# Shaping an antibody against a bacterial ubiquitin-like protein

The target is a bacterial ubiquitin-like domain-containing protein: MAKITVRLYTTLKEKVGRGKVELEAKNVADALEELREQFGTKFTDQLYDPSGKIKNYYILLLSGHTVDKEEIKKTKVKEGDILHIFPPIAGG

The starting antibody Fv, with its heavy chain (HC) and light chain (LC) each numbered sequentially: VH: EVQLVQSGAEVKKPGESLKISCKGSGYTDDVQLIGWVRQMPGKGLEWMGIIIVDISLIRYSPSFQGQVTISADKSITTAYLQWSSLKASDTAMYYCARVNLDLTSPTVDLWGQGTLVTVSS VL: DIVMTQTPLSSPVTLGQPASISCRSSQSLVNSNGVTYLSWLQQRPGQPPRLLIYEASKRFSGVPDRFSGSGAGTDFTLKISRVEAEDVGVYYCMQSFQLPYTFGGGTKVEIK

Every structure here is a computed model of the complex, so every binding outcome is a prediction rather than a measurement.

## The antibody loops and the target's tail

The HC L103T and HC T104R swaps seem to do nothing for predicted binding. In CDR-H3, position 103 only grazes target T10 either way. Arginine at 104 trades a hydrogen bond with target E14 for a salt bridge, but contacts with A90 and G91 in the target's C-terminal tail drop away, perhaps offsetting it. The starting design remains the incumbent.

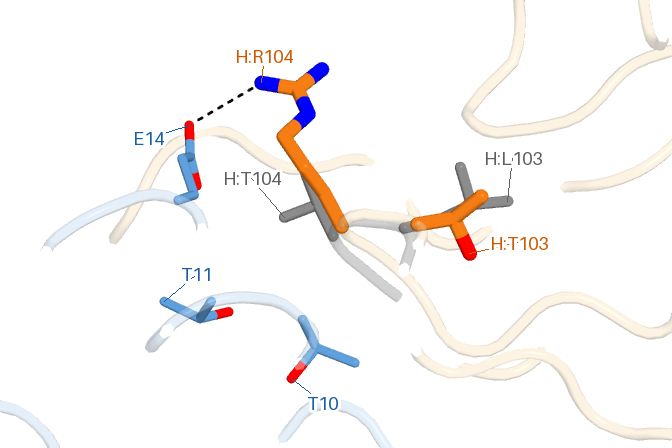
HC T104R and HC L103T beside target T10, T11 and E14, with old side chains gray, new ones orange and target residues blue. Each close-up shows one of several predicted models, with close polar atoms joined by dashes; some don't hold up in repeat predictions, and the text doesn't count them.

HC I55P, LC Y37F and LC L99G leave the antibody an equally good binder in the model. Proline keeps the contact with target L61 and adds G64, while the LC swaps give up packing against target G91 and I89. The pose shifts, and new contacts, including HC R59 against target G91, may compensate.

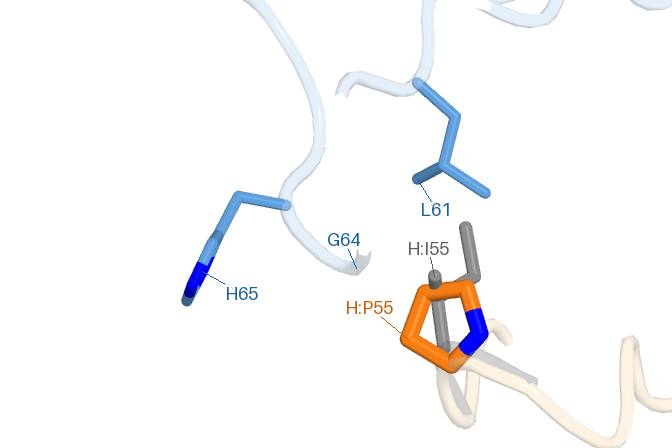
HC I55P near target L61, G64 and H65, with the old binder laid onto the new pose.

Introduce HC S105Y and LC F97L and what you get is no shift in predicted binding. The tyrosine, like the serine, only brushes target T10. Leucine loses the backbone hydrogen bonds that LC F97 makes with target G91 and G92, though LC N33 gains a bond to target T11.

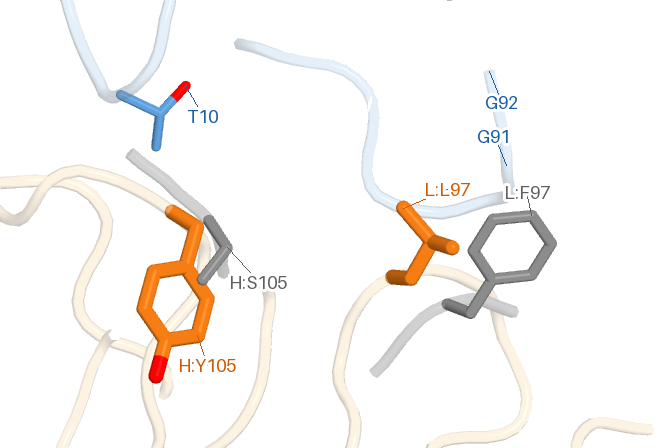
LC F97L and HC S105Y with target T10, G91 and G92.

The HC Q32I and HC T104S swaps seem to make no difference to computed binding. Position 32 has no lasting target contact before or after. Serine packs less than threonine but still hydrogen-bonds to target E14, as its hydroxyl allows.

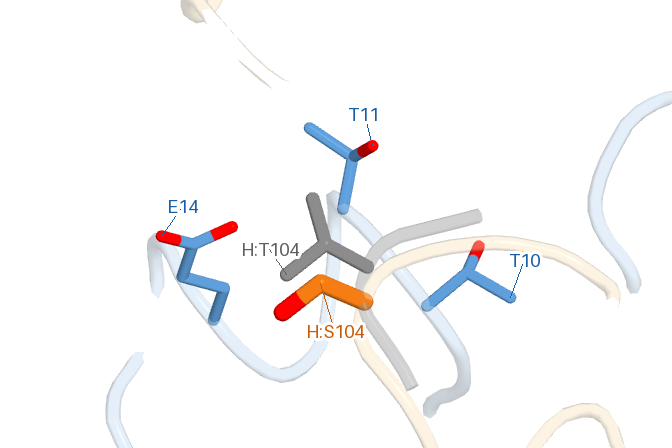
HC T104S beside target T10, T11 and E14.

## CDR-H1 and the target's strands

HC V31H and LC S96W leave the antibody a weaker binder, by prediction. The original valine nestles against target L61, H84 and F86, and the serine's backbone bonds to target G91. The variant cannot be placed reliably, so its contacts are unknown. Both replacements are bulkier, and either might crowd the interface.

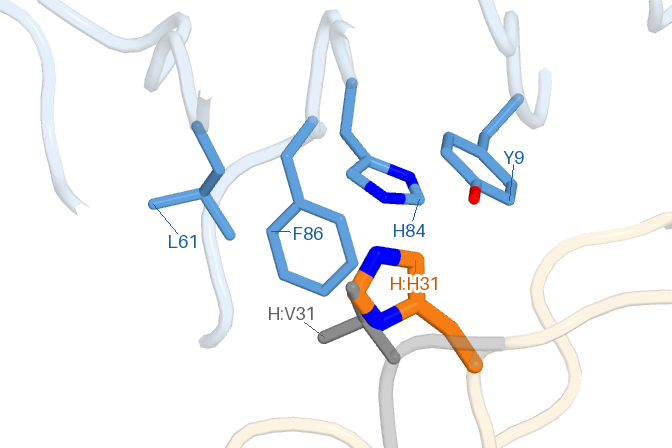
HC V31H with target Y9, L61, H84 and F86.

Introduce HC D29N and HC L33I and you get no real change in modelled binding. Asparagine picks up a contact with target I82. Isoleucine only skims target I89, where leucine rests against both F86 and I89, so the gain and loss may balance.

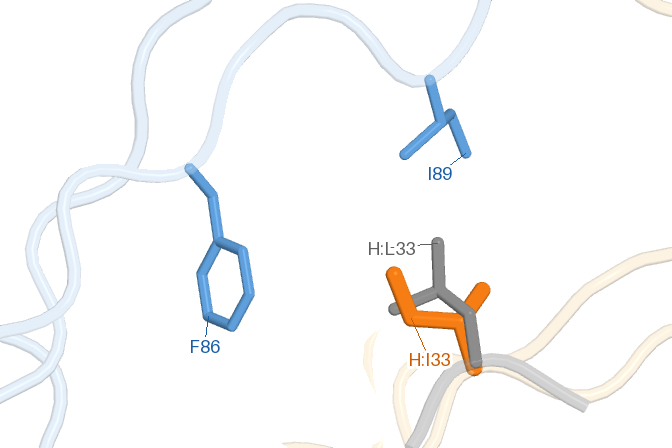
HC L33I beside target F86 and I89.

The HC V31H, HC T104N and LC S96L swaps seem to hurt predicted binding. Histidine hydrogen-bonds to target Y9 but leaves L61, while HC L33 and HC I52 come off target F86. Asparagine loses the hydrogen bond to target E14, and LC L96 keeps the backbone bond to target G91. Both variants with HC H31 fare worse, suggesting that it disturbs a hydrophobic cluster, though both also enlarge LC 96.

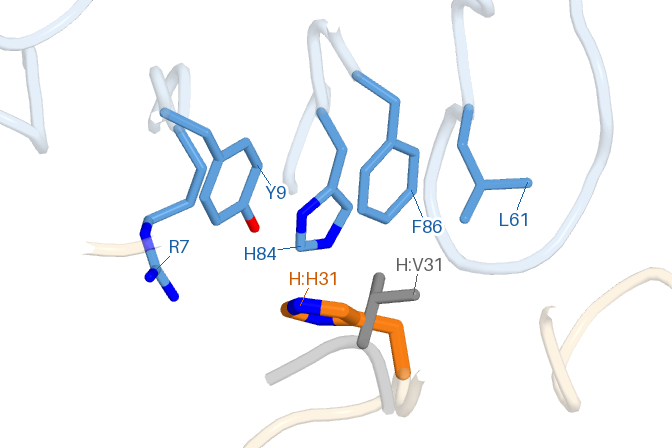
HC V31H among target R7, Y9, L61, H84 and F86.

## CDR-H2, CDR-H3 and the target's charged patch

HC D54V and HC T104S leave predicted affinity about where it was. Valine sits at the fringe of target L61 and G64, and serine again preserves the hydrogen bond to target E14. The salt bridge with target R7 passes from HC D30 to HC D29.

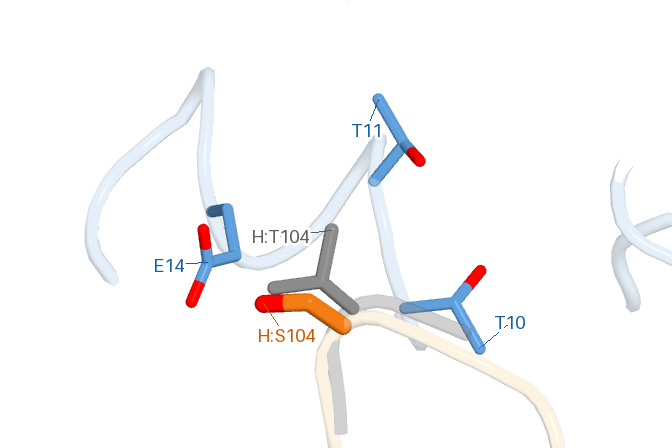
HC T104S with target T10, T11 and E14.

Introduce HC D102W, LC S96Y and LC F97Q and the model shows no shift in binding. Tryptophan gives up salt bridges with target R7 and K13, and instead lies against K13 while keeping its backbone bond there. LC 96 loses its bond to target G91, while LC 97 retains its own. A negative charge at HC 102 looks dispensable.

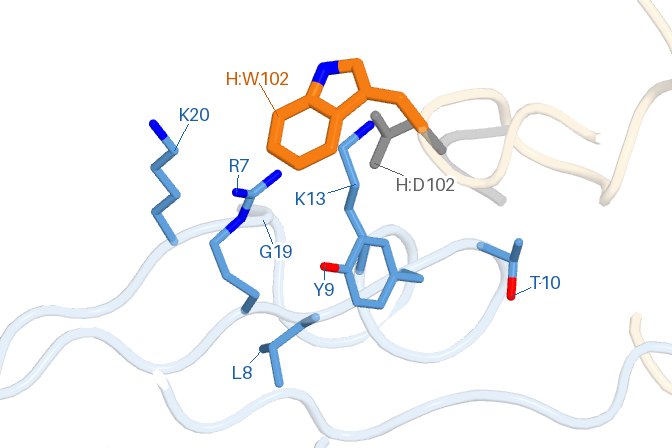
HC D102W near target R7, Y9, T10 and K13.

The HC D54V, HC D102E and LC S96T swaps seem to help predicted binding. Glutamate, a carbon longer than aspartate, keeps the salt bridges to target R7 and K13 and also reaches Y9. Valine settles against target G64, while threonine loses the backbone bond to target G91. The added packing may explain the gain, though no swap is tested alone. All three carry forward in the new incumbent.

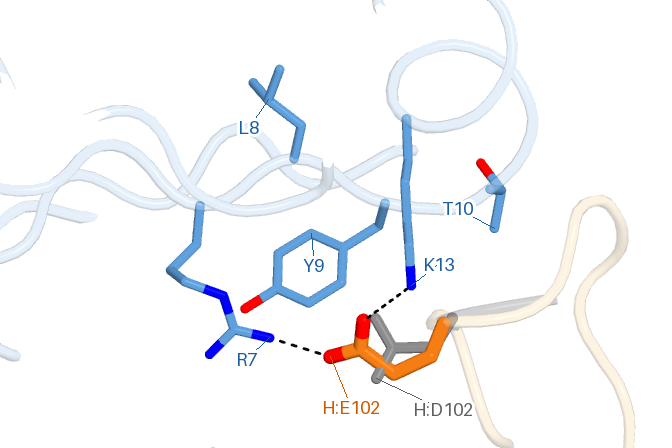
HC D102E beside target R7, Y9, T10 and K13.

HC V54T, HC L101I and HC E102D leave a binder that is expected to be weaker. Threonine loosens the contact with target G64, and aspartate loses both the packing against target Y9 and the salt bridge to K13. Isoleucine still meets target Y9, T10 and F86, but misses P87. Each site gives something up, so the cost may be shared.

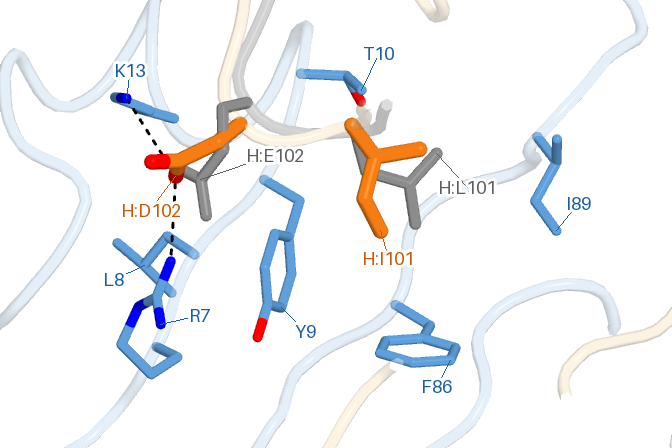
HC L101I and HC E102D with target R7, Y9, T10, K13 and F86.

## CDR-L3 and the neighboring HC loops

Introduce HC V54Q, HC P106T and LC L99V and what you get is a decline in predicted binding. Glutamine loses valine's contact with target G64, and the shorter LC V99 touches target A90 in place of I89. HC 106 is marginal in both incumbent and variant. Reduced hydrophobic contact is a plausible cause.

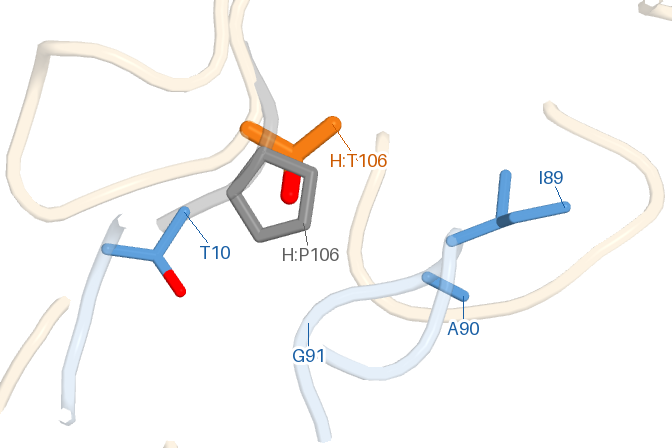
HC P106T near target T10, I89, A90 and G91.

The HC Q32A and LC F97M swaps seem to help binding in the model. In the incumbent, LC F97 no longer holds the tail, and methionine restores a backbone hydrogen bond to target G91. Its flexible side chain may let the backbones meet. HC 32 stays out of contact, so any effect there is probably indirect, and HC T104 gains packing against target T11. Both swaps join the incumbent.

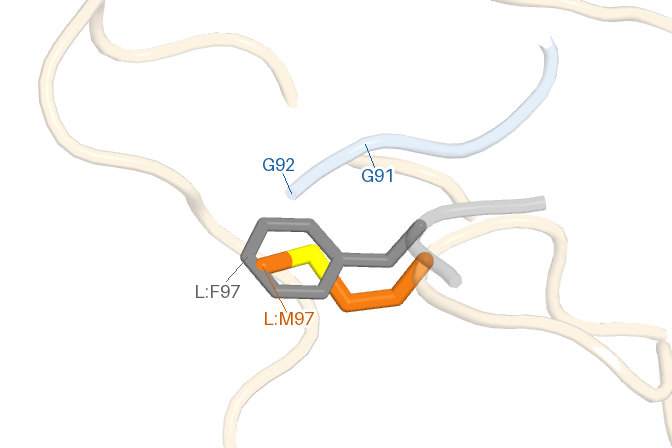
LC F97M beside target G91 and G92.

## Around target Y9, E14 and F86

HC L57Y and HC E102R leave the antibody a stronger predicted binder. Tyrosine lies against target I59, which leucine hardly reaches. The charge reversal at 102 abandons the target's positive R7 and K13 for a salt bridge with its negative E14.

The pose shifts too. HC L101 releases target Y9 and its backbone bond to T10, HC V54 and HC I55 take over Y9, and HC V31 exchanges target H84 for T10. The gain may come from this whole rearrangement, and both swaps enter the incumbent.

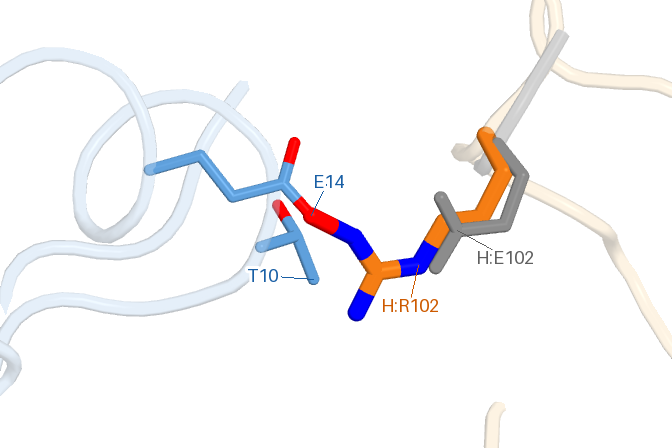
HC E102R with target T10 and E14, with the old binder laid onto the new pose.

Introduce HC L101I and LC M97R and you get a steep decline in computed binding. Leucine sits against target F86 and I89, whereas isoleucine, in a shifted pose, returns to Y9 and T10 and keeps F86. HC V54 comes off target Y9, and HC L33 off F86. Arginine keeps the backbone bond to target G91 but loses methionine's other tail contacts. Either the altered branching or the new charge could be responsible.

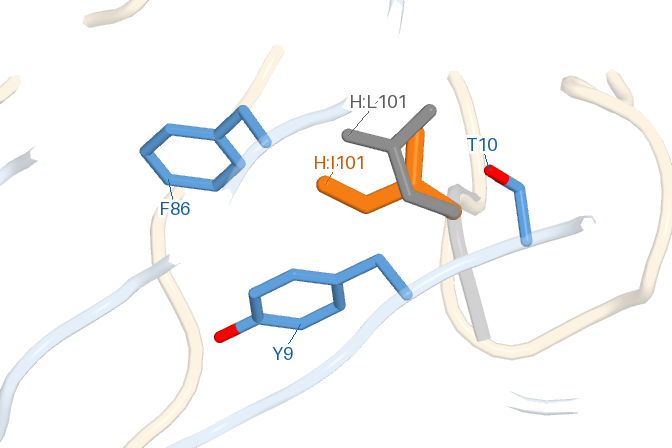
HC L101I near target Y9, T10 and F86, with the old binder laid onto the new pose.

The HC V31N, LC Y37K and LC Q98V swaps seem to do nothing to predicted affinity, so the incumbent stays. Asparagine keeps target T10 but loses F86, lysine replaces packing against target G91 with a hydrogen bond to its backbone, and LC 98 remains peripheral. LC N31 and LC S32 pick up target G92 as LC M97 releases it, which may even things out.

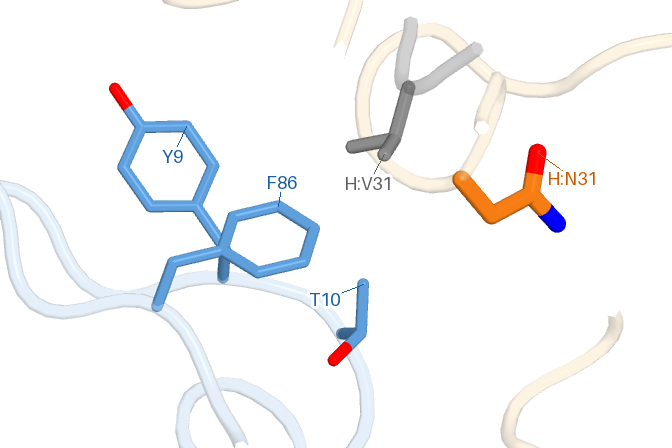
HC V31N beside target Y9, T10 and F86.

HC I55Y, HC L101H and HC R102Y leave a far weaker binder, by prediction. In the incumbent, I55 covers target Y9, L61, H84 and F86, L101 meets target F86 and I89, and R102 pairs with target E14. No dependable pose emerges for the variant, so it is only an inference that the rings fit poorly or that the lost charge matters.

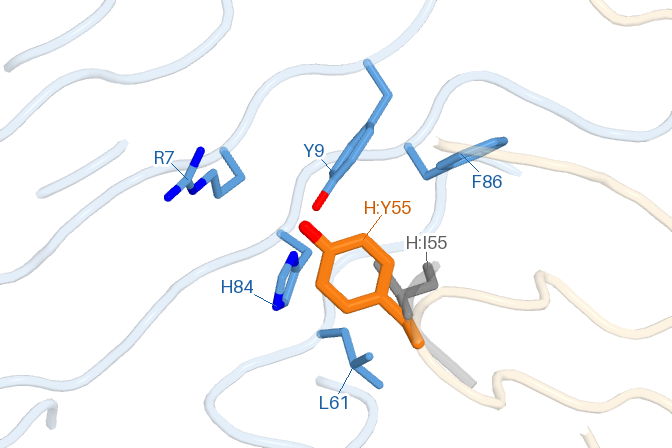
HC I55Y among target Y9, L61, H84 and F86, with the variant laid onto the incumbent's pose.

Introduce HC I55M and LC M97H and the result is a large drop in predicted binding. Methionine keeps target L61, H84 and F86 but loses Y9. Histidine loses the backbone bond to target G92 and the packing against G91. HC L33 also leaves target F86, and LC L99 loses its bond to target Y57. Loosening the strands and the tail together may explain the size of the drop.

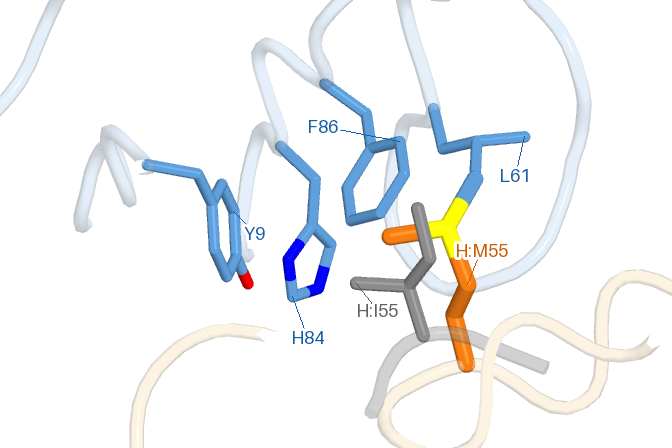
HC I55M with target Y9, L61, H84 and F86.

## What this target wants from a binder

The best design carries HC Q32A, D54V, L57Y and D102R with LC S96T and F97M. It has a confidently modelled interface and is predicted to bind far better than the start.

Its sequence: VH: EVQLVQSGAEVKKPGESLKISCKGSGYTDDVALIGWVRQMPGKGLEWMGIIIVVISYIRYSPSFQGQVTISADKSITTAYLQWSSLKASDTAMYYCARVNLRLTSPTVDLWGQGTLVTVSS VL: DIVMTQTPLSSPVTLGQPASISCRSSQSLVNSNGVTYLSWLQQRPGQPPRLLIYEASKRFSGVPDRFSGSGAGTDFTLKISRVEAEDVGVYYCMQTMQLPYTFGGGTKVEIK

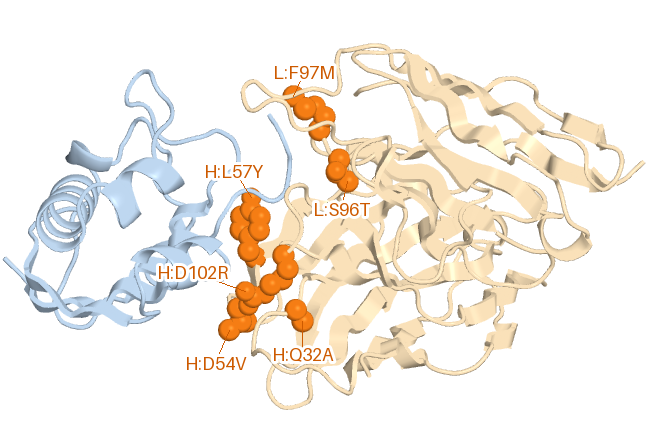
The final complex, with the target pale blue, the binder pale orange and side chains that differ from the start as orange spheres.

The predictions favor aliphatic side chains over the target's hydrophobic face. HC V31, L33, I52, I55 and L101 surround target F86, HC V54 and I55 cover target Y9, and HC I50 helps enclose target I89. An aromatic ring at HC 57, reaching target I59, is favored together with arginine at HC 102, pairing with target E14.

The tail's glycines have no side chains to grip, and here the models favor backbone hydrogen bonds: LC T96 and M97 to target G91, LC M97 to target G92, and LC Y101 to target I89. LC Y37 and L99 add packing alongside.

The predictions argue against histidine at HC 31, polar replacements for HC V54, replacing HC I55 or L101 in the final pose, and arginine or histidine at LC 97, although each is seen only alongside other swaps. They also suggest judging a new contact by what is lost around it: a salt bridge to target E14 accompanies a predicted gain from HC 102, but no change from HC 104.